# Shaping a minibinder against an MmcQ/YjbR family protein

The target is an MmcQ/YjbR family DNA-binding protein from Mucilaginibacter: MISIESVRQFILSLPGTEEYDHFGKPAFRANKRTFATLWVPEQRAMVKLSLIDQSVFSAFDPAVIYPVPNKWGLHGYTLFELNAVRQDMLEDAITTAWQAATEKRVKKKK

The starting design is a helical minibinder of 79 residues: GEEAEEIERILLKKMKKNMGPEDFEEFEELFERNAGSSSLRDLFWELSKFVRQRVKDKKVREALLKIAKAFYLAMKRLQ

Backbone model:
């Protein structure tokens, strides 16, 4: 079981990360891109992953790591159950999202 | 078994084709270290983590992650 505060401190340790309020939820951005949000009542972390990373993380344990069950899940937003997820997996996922947020933009056609 | 060895051989061949020689040498050592001593889920985790951390080209990284997931699912079916 991973506490909300420990996750918050880990996210804020990543270079260039700011916390802000997103409709009452702690949200975190780097390079002006939000990459994580904490769902405090539900005890979940929402992490923005590529579709490939989302599929890899969720394949490990789909009951504990799974896409948000709405259209945002189709864009890589992924929920991590803080009461059950391994800390090393959550930290890897958050770091991966932070790396994507801080990478140079690649312009897409379409 | 024989099926598992074939699936492992396919994994290593695909990884070797798509990694630089130094990265592949380390990947192979990681695989050997974990394949006999770790659960399949832990092996899958370690292989995917290596790819995320070491393969810098996004298209190559995504292709190798798909390969690692296919390996995991194929091996899982043998259990």
């Amino acid at each position: 079981m991973i506490s909300i505060e420990s996750v918050r401190q880990f996210i804020l340790s990543l270079p260039g990360t700011e916390e802000y309020d997103h409709f009452g939820k702690p949200a975190f951005r780097a390079n002006k891109r939000t990459f994580a949000t904490l769902w405090v009542p539900e005890q979940r972390a929402m992490v923005k992953l590529s579709l490939i990373d989302q599929s890899v993380f969720s394949a490990f344990d789909p009951a504990v790591i799974y896409p948000v069950p709405n259209k945002w899940g189709l864009h890589g937003y992924t929920l991590f159950e803080l009461n059950a997820v391994r800390q090393d997996m959550l930290e890897d996922a958050i770091t991966t999202a932070w790396q994507a947020a801080t990478e140079k933009r690649v312009k897409k056609k379409k | 078994g024989e099926e598992a060895e074939e699936i492992e051989r396919i994994l290593l061949k695909k990884m070797k084709k798509n990694m630089g020689p130094e990265d592949f040498e380390e990947f192979e050592e990681l695989f050997e270290r974990n394949a006999g001593s770790s659960s399949l889920r832990d092996l899958f985790w370690e292989l995917s983590k290596f790819v995320r951390q070491r393969v810098k080209d996004k298209k190559v990284r995504e292709a190798l992650l798909k390969i690692a997931k296919a390996f995991y699912l194929a091996m899982k079916r043998l259990q």

The site is mostly helical. Target Ile52, Val56, Phe57, Ala59, Phe60 and Met89 offer nonpolar surface, while target Asp61, Arg86, Asp88 and Asp92 supply charges. The binder meets them with helix 3, through Arg41, Asp42, Phe44, Trp45 and Arg52, and helix 4, through Glu62, Leu65 and Lys66.

All structures and binding effects here come from computation, not measurement. Each design is compared with the best so far, called the working design. Residues belong to the binder unless marked as the target's.

## Design 1: Leu65 to Phe and Lys69 to Glu

Leu65 to Phe with Lys69 to Glu is expected to weaken binding greatly. In the starting design, Leu65 rests against target Ile52, and Lys69 grazes target Ser55 and Ala59. The variant cannot be placed reliably on the target. A bulky ring or a reversed charge could be responsible, and neither edit is kept.

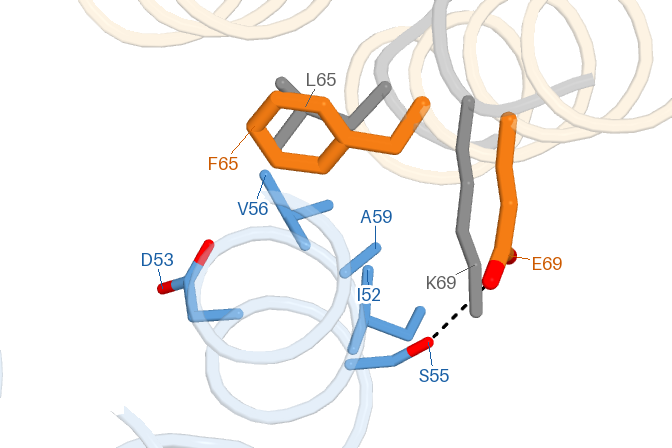
Leu65 to Phe and Lys69 to Glu near target Ile52, Ser55 and Ala59, with old side chains gray, new ones orange and target residues blue. The close-ups each come from a single predicted structure, whose polar contacts are dashed; the text counts only contacts that most of the models share.

## Design 2: Glu62 to Lys

The prediction for Glu62 to Lys is a probable loss in affinity. Both side chains lie against target Ile52, so the contacts do not explain why the charge reversal matters. Glu62 stays.

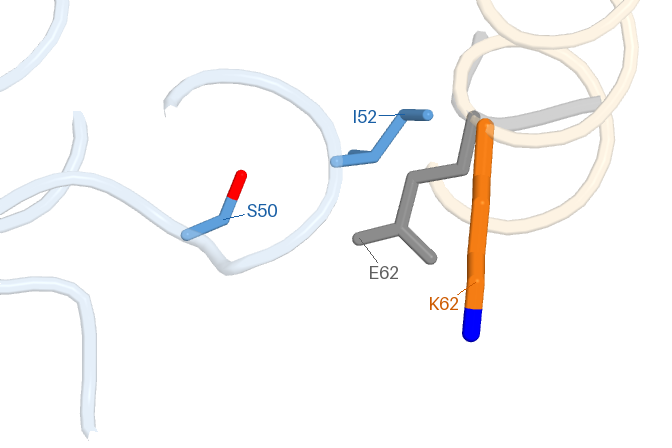
Glu62 to Lys beside target Ser50 and Ile52.

## Design 3: Trp45 to Phe and Gln53 to Arg

If Trp45 to Phe and Gln53 to Arg are introduced, predicted binding improves. Trp45 touches target Phe57, Phe60, Asp88, Met89 and Asp92, and the smaller Phe ring keeps all but target Phe57. Position 53 has no steady partner before or after. Elsewhere, Arg52 gains contact with target Thr96, and Glu46 approaches the like charge of target Asp88. The smaller ring may let helix 3 settle better, but neither edit can be credited alone. Both enter the working design.

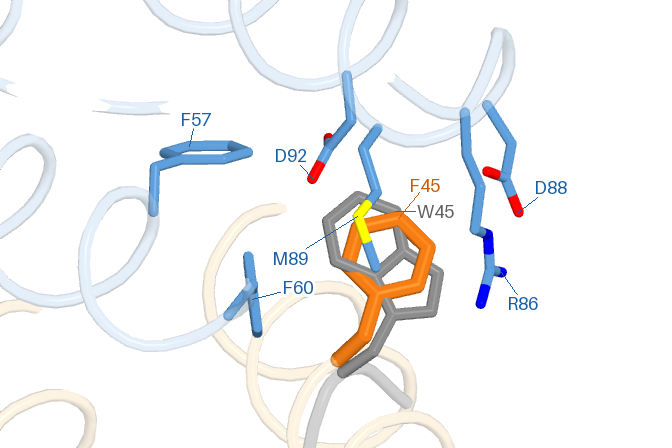
Trp45 to Phe among target Phe57, Phe60, Asp88, Met89 and Asp92.

## Design 4: Arg52 to Leu

Of the working design and the Arg52 to Leu variant, the better predicted binder is the working design, by far. Arg52 lies against target Phe57 and Thr96 and forms a salt bridge with target Asp92. The variant finds no dependable binding position, plausibly because Leu has neither the reach nor the charge of Arg.

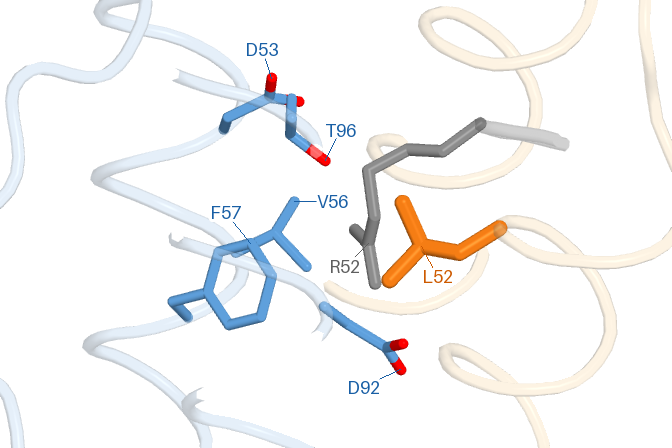
Arg52 to Leu near target Phe57, Asp92 and Thr96.

## Design 5: Arg41 to Ser and Arg52 to Gln

Arg41 to Ser with Arg52 to Gln is expected to weaken binding sharply. Arg41 touches target Phe60, hydrogen bonds to its backbone and pairs with target Asp61, while Arg52 pairs with target Asp92. Neutral replacements can form neither salt bridge, which may explain why no convincing complex emerges. Both edits are dropped.

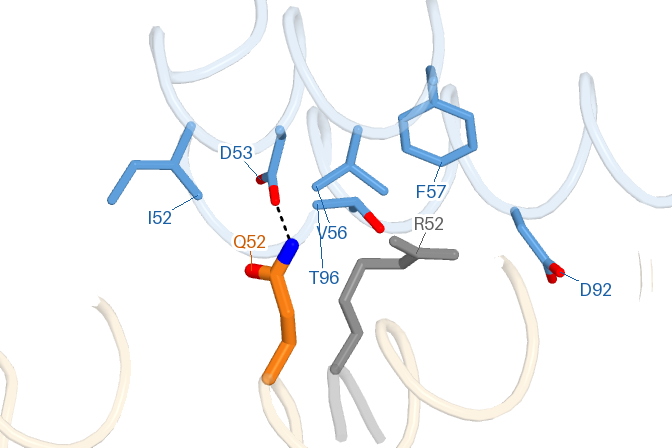
Arg52 to Gln near target Asp53, Phe57, Asp92 and Thr96.

## Design 6: Phe45 to Leu

For Phe45 to Leu, the prediction is a probable large loss in affinity. Phe45 sits among target Phe60, Asp88, Met89 and Asp92, but with Leu the binder's placement becomes uncertain. Since Leu is also hydrophobic, the broad, flat shape of a ring seems to matter. Phe45 stays.

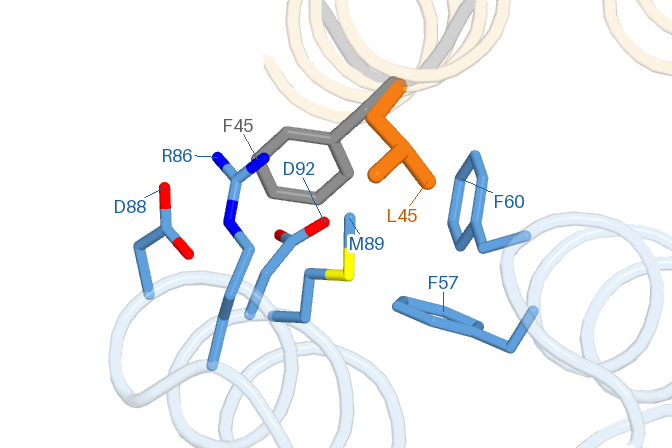
Phe45 to Leu, overlaid on the earlier design's pose, near target Phe60, Met89 and Asp92.

## Design 7: Phe45 to Val and Arg52 to Lys

If Phe45 to Val and Arg52 to Lys are introduced, modelled binding is severely impaired. The edits remove the ring beside target Phe60 and Met89 and shorten the cation facing target Asp92. No reliable complex results, either edit could account for that, and both are discarded.

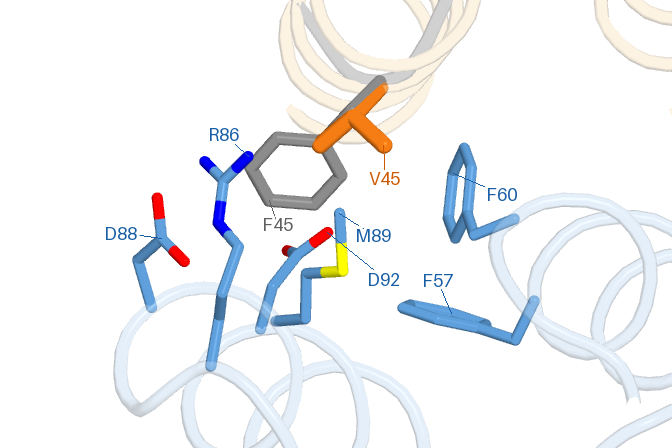
Phe45 to Val, overlaid on the earlier design's pose, near target Phe60, Asp88 and Met89.

## Design 8: Arg61 to Met and Lys69 to Glu

Between the working design and the variant with Arg61 to Met and Lys69 to Glu, predicted binding strongly favors the working design. On helix 4, Arg61 forms a salt bridge with target Glu103, whereas Met has no steady partner. Lys69 touches target Ser55; Glu hydrogen bonds to it and reaches target Ala59. Arg52 also loses target Thr96. The new contacts apparently fail to offset the losses, though the edits cannot be judged separately.

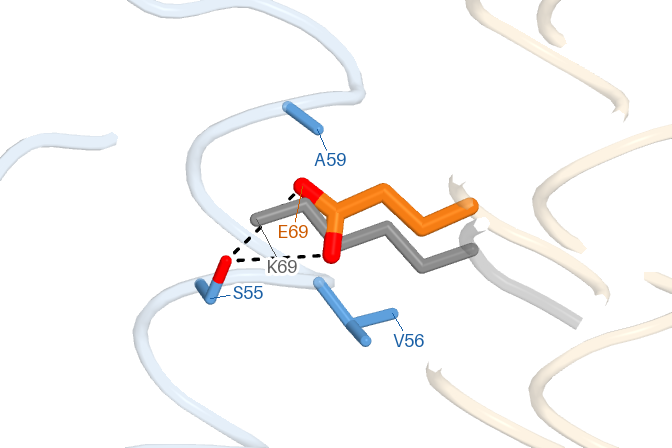
Lys69 to Glu beside target Ser55, Val56 and Ala59.

## Design 9: Lys69 to Leu

Lys69 to Leu is expected to improve binding greatly. Leu rests against target Ser55 just as Lys does, and Glu46 no longer lies near the like charge of target Asp88. So small a change in contacts explains the gain only partly. Leu may cover this uncharged patch without the cost of stripping water from a charged group. The edit is carried forward.

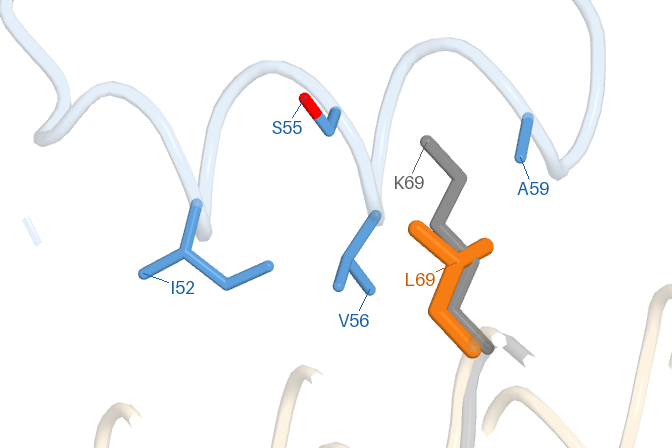
Lys69 to Leu beside target Ile52, Ser55, Val56 and Ala59.

## Design 10: Phe44 to Leu and Arg52 to Lys

The computed outlook for Phe44 to Leu with Arg52 to Lys is a steep loss in affinity. Leu44 preserves contact with target Val56. Lys52 keeps the salt bridge to target Asp92 and hydrogen bonds to target Thr96, but leaves target Phe57. Phe45 shifts from target Phe60 to target Phe57, and Arg53 loses a hydrogen bond it has by now acquired to the backbone of target Asp92. Charge alone may be insufficient at position 52, although Leu44 could contribute. Neither edit is kept.

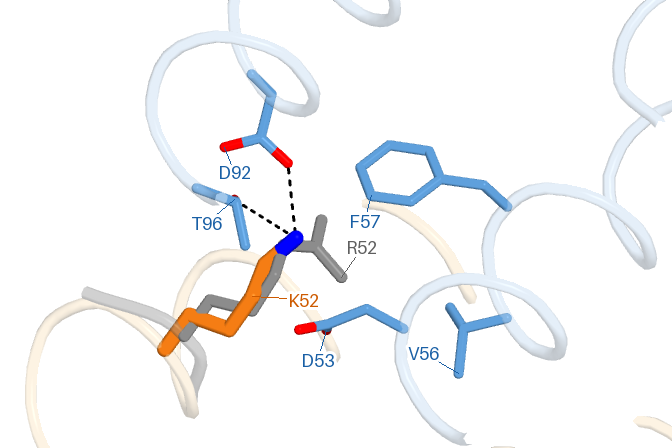
Arg52 to Lys near target Phe57, Asp92 and Thr96.

## Design 11: Arg52 to Tyr and Tyr72 to Ser

If Arg52 to Tyr and Tyr72 to Ser are introduced, predicted binding falls heavily. Tyr cannot replace the salt bridge to target Asp92, and Ser removes the helix 4 ring that rests on target Ala59. Either loss might leave the binder without a well-defined position, as happens here. The working design stands.

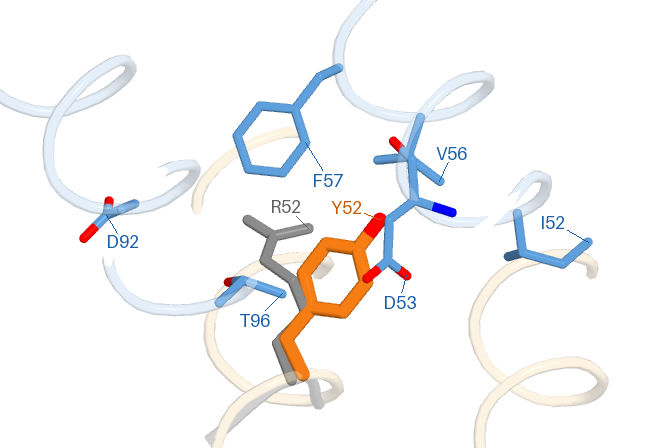
Arg52 to Tyr near target Val56, Phe57, Asp92 and Thr96.

## Design 12: Arg41 to Ser and Leu65 to Phe

Of the working design and the variant with Arg41 to Ser and Leu65 to Phe, the former is predicted to bind much better. Arg41 now touches target Phe60 near the like charge of target Arg86, and Leu65 touches target Ile52. The variant has no trustworthy placement. Each edit appears in an earlier unfavorable pair, but neither is isolated here or there.

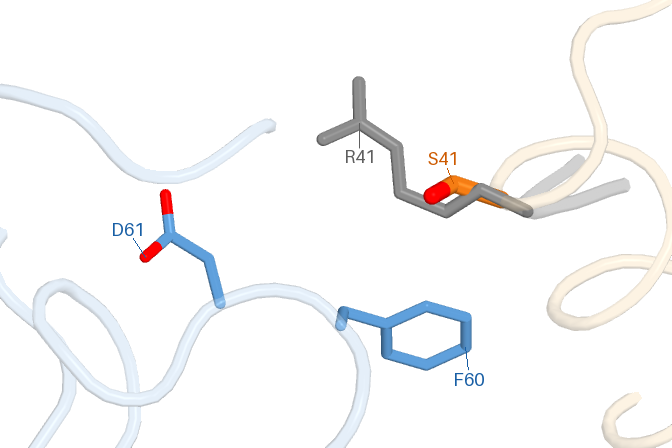
Arg41 to Ser beside target Phe60 and Asp61.

## Design 13: Lys49 to Arg and Glu62 to Ile

Lys49 to Arg with Glu62 to Ile is expected to weaken binding. Lys49, on helix 3, lies against target Asp92, whereas Arg only brushes target Asp88 and Asp92. Ile62 keeps the contact with target Ile52. Arg41 leaves target Arg86 and regains its hydrogen bond to the backbone of target Phe60, but Glu46 again approaches target Asp88. Looser packing and repulsion between acids may tip the balance. Both edits are dropped.

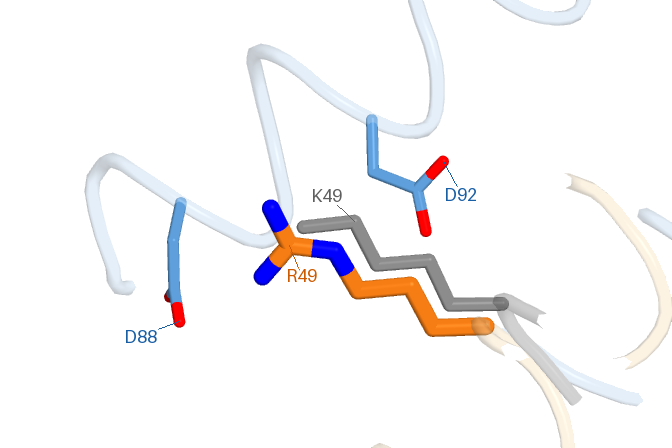
Lys49 to Arg beside target Asp88 and Asp92.

## Design 14: Phe45 to Val

For Phe45 to Val alone, the prediction is a probable large loss in affinity. Without the ring against target Phe60, Asp88, Met89 and Asp92, the complex is poorly defined. Like Leu, Val seems unable to fill the space an aromatic side chain occupies. Phe45 stays.

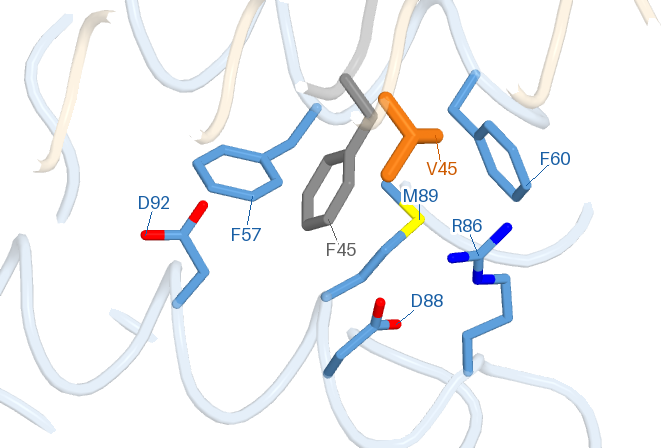
Phe45 to Val among target Phe60, Asp88, Met89 and Asp92.

## Design 15: Arg41 to Asp

If Arg41 to Asp is introduced, modelled binding improves. Asp still touches target Phe60 but no longer puts a positive charge near target Arg86, which likely relieves repulsion, although no new salt bridge appears. On helix 4, Leu69 gains target Val56, and Lys76 hydrogen bonds to the backbone of target Ala59. Asp41 joins the working design.

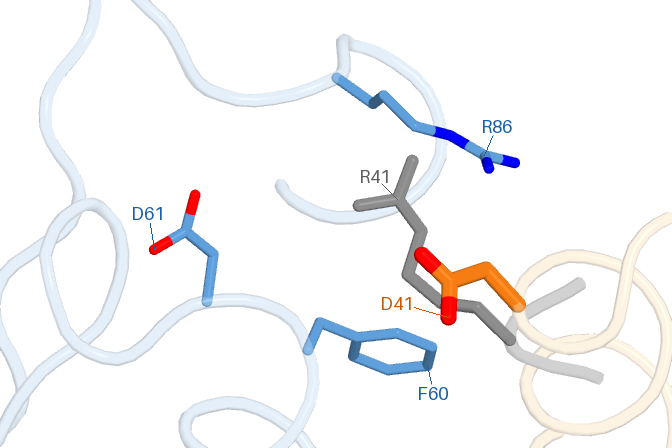
Arg41 to Asp near target Phe60, Asp61 and Arg86.

## Design 16: Lys13 to Glu

Of the working design and the Lys13 to Glu variant, neither is clearly the better predicted binder. Position 13 lies on helix 1 and makes no lasting target contact with either side chain, so its charge presumably matters little. Lys13 is retained.

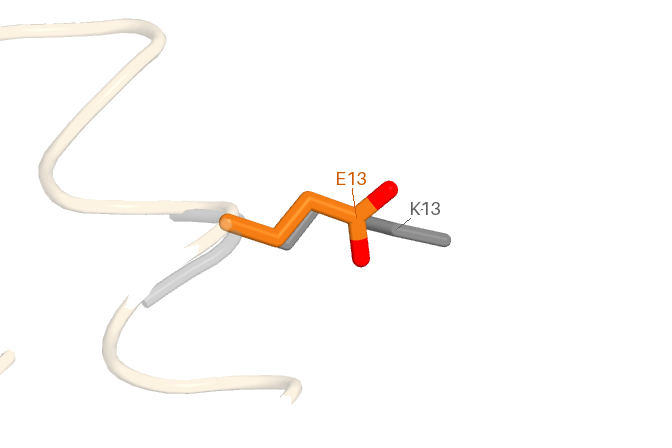
Lys13 to Glu, with no target residue near enough to draw.

## Design 17: Gly36 to Lys and Phe44 to Ile

Gly36 to Lys with Phe44 to Ile is expected to improve binding. Position 36, on helix 2, has no steady target contact either way. Phe44 by now touches target Val56 and Phe60, and Ile keeps only the latter, while Arg52 gains a salt bridge with target Asp53. Replacing flexible Gly may steady its helix, or the smaller Ile may allow a closer fit. Both edits are carried forward, with their shares unresolved.

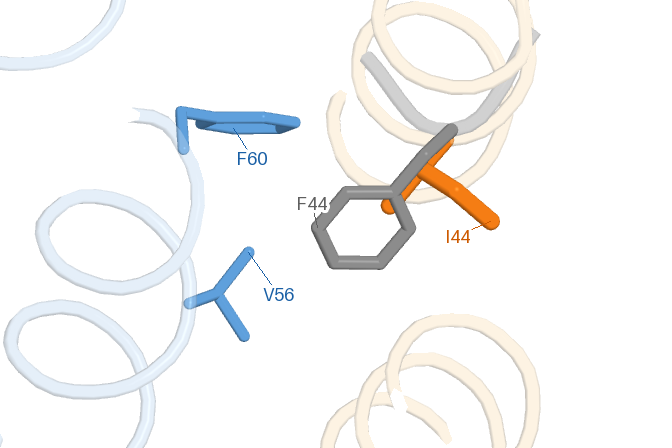
Phe44 to Ile beside target Val56 and Phe60.

## Design 18: Leu65 to Thr

For Leu65 to Thr, the prediction suggests no real difference in affinity. The smaller, more polar Thr still meets target Ile52, although Lys76 loses its hydrogen bond to the backbone of target Ala59. A compact side chain appears sufficient here, and Leu65 is retained.

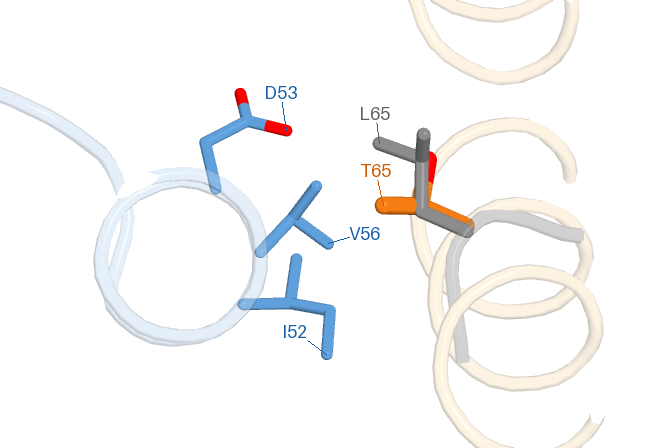
Leu65 to Thr beside target Ile52, Asp53 and Val56.

## Design 19: Lys49 to Ile

If Lys49 to Ile is introduced, predicted binding is impaired. Both residues touch target Asp92, and Arg52 even gains a hydrogen bond to target Thr96, so the contacts do not explain the loss. A flexible amine may suit this acidic surface better than a branched hydrocarbon. Lys49 stays.

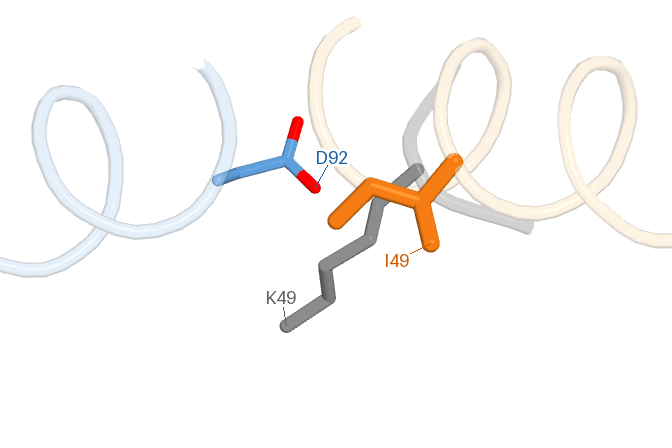
Lys49 to Ile beside target Asp92.

## The final design

Design 17 is the best overall and is predicted to bind far better than the start. It carries Gly36 to Lys, Arg41 to Asp, Phe44 to Ile, Trp45 to Phe, Gln53 to Arg and Lys69 to Leu.

Its sequence is: GEEAEEIERILLKKMKKNMGPEDFEEFEELFERNAKSSSLDDLIFELSKFVRRRVKDKKVREALLKIALAFYLAMKRLQ

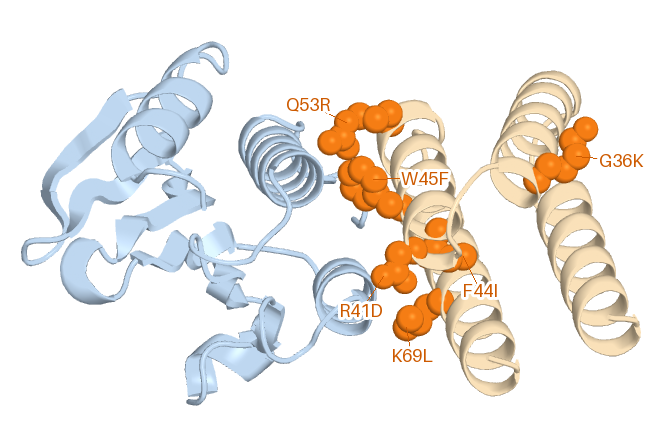
The final complex, with the target pale blue, the binder pale orange and side chains that differ from the start as orange spheres.

## What this target wants from a binder

On helix 3, the predictions favor an aromatic ring at position 45, against target Phe60 and Met89, and Arg at position 52, which combines packing against target Phe57 and Thr96 with salt bridges to target Asp53 and Asp92. Arg53, initially without a partner, ends up engaging target Asp92, Thr95, Thr96 and Gln99, and Lys49 also meets target Asp92. Near target Arg86 the favored charge is negative: Asp42 pairs with it, and Asp outperforms Arg at position 41. Ile44 adds nonpolar contact with target Phe60.

On helix 4, the predictions strongly favor Leu over Lys at position 69, by target Ser55 and Val56. Position 65 accepts Leu or Thr and joins Glu62 and Lys66 around target Ile52. Arg61 pairs with target Glu103, while Tyr72 and Lys76 meet target Ala59.

The predictions argue against Leu or Val at position 45, Leu at 52, Ile at 49 and Lys at 62. Other replacements of Arg52, along with Ser41, Phe65 and Glu69, also look unfavorable, though that evidence comes only from paired edits.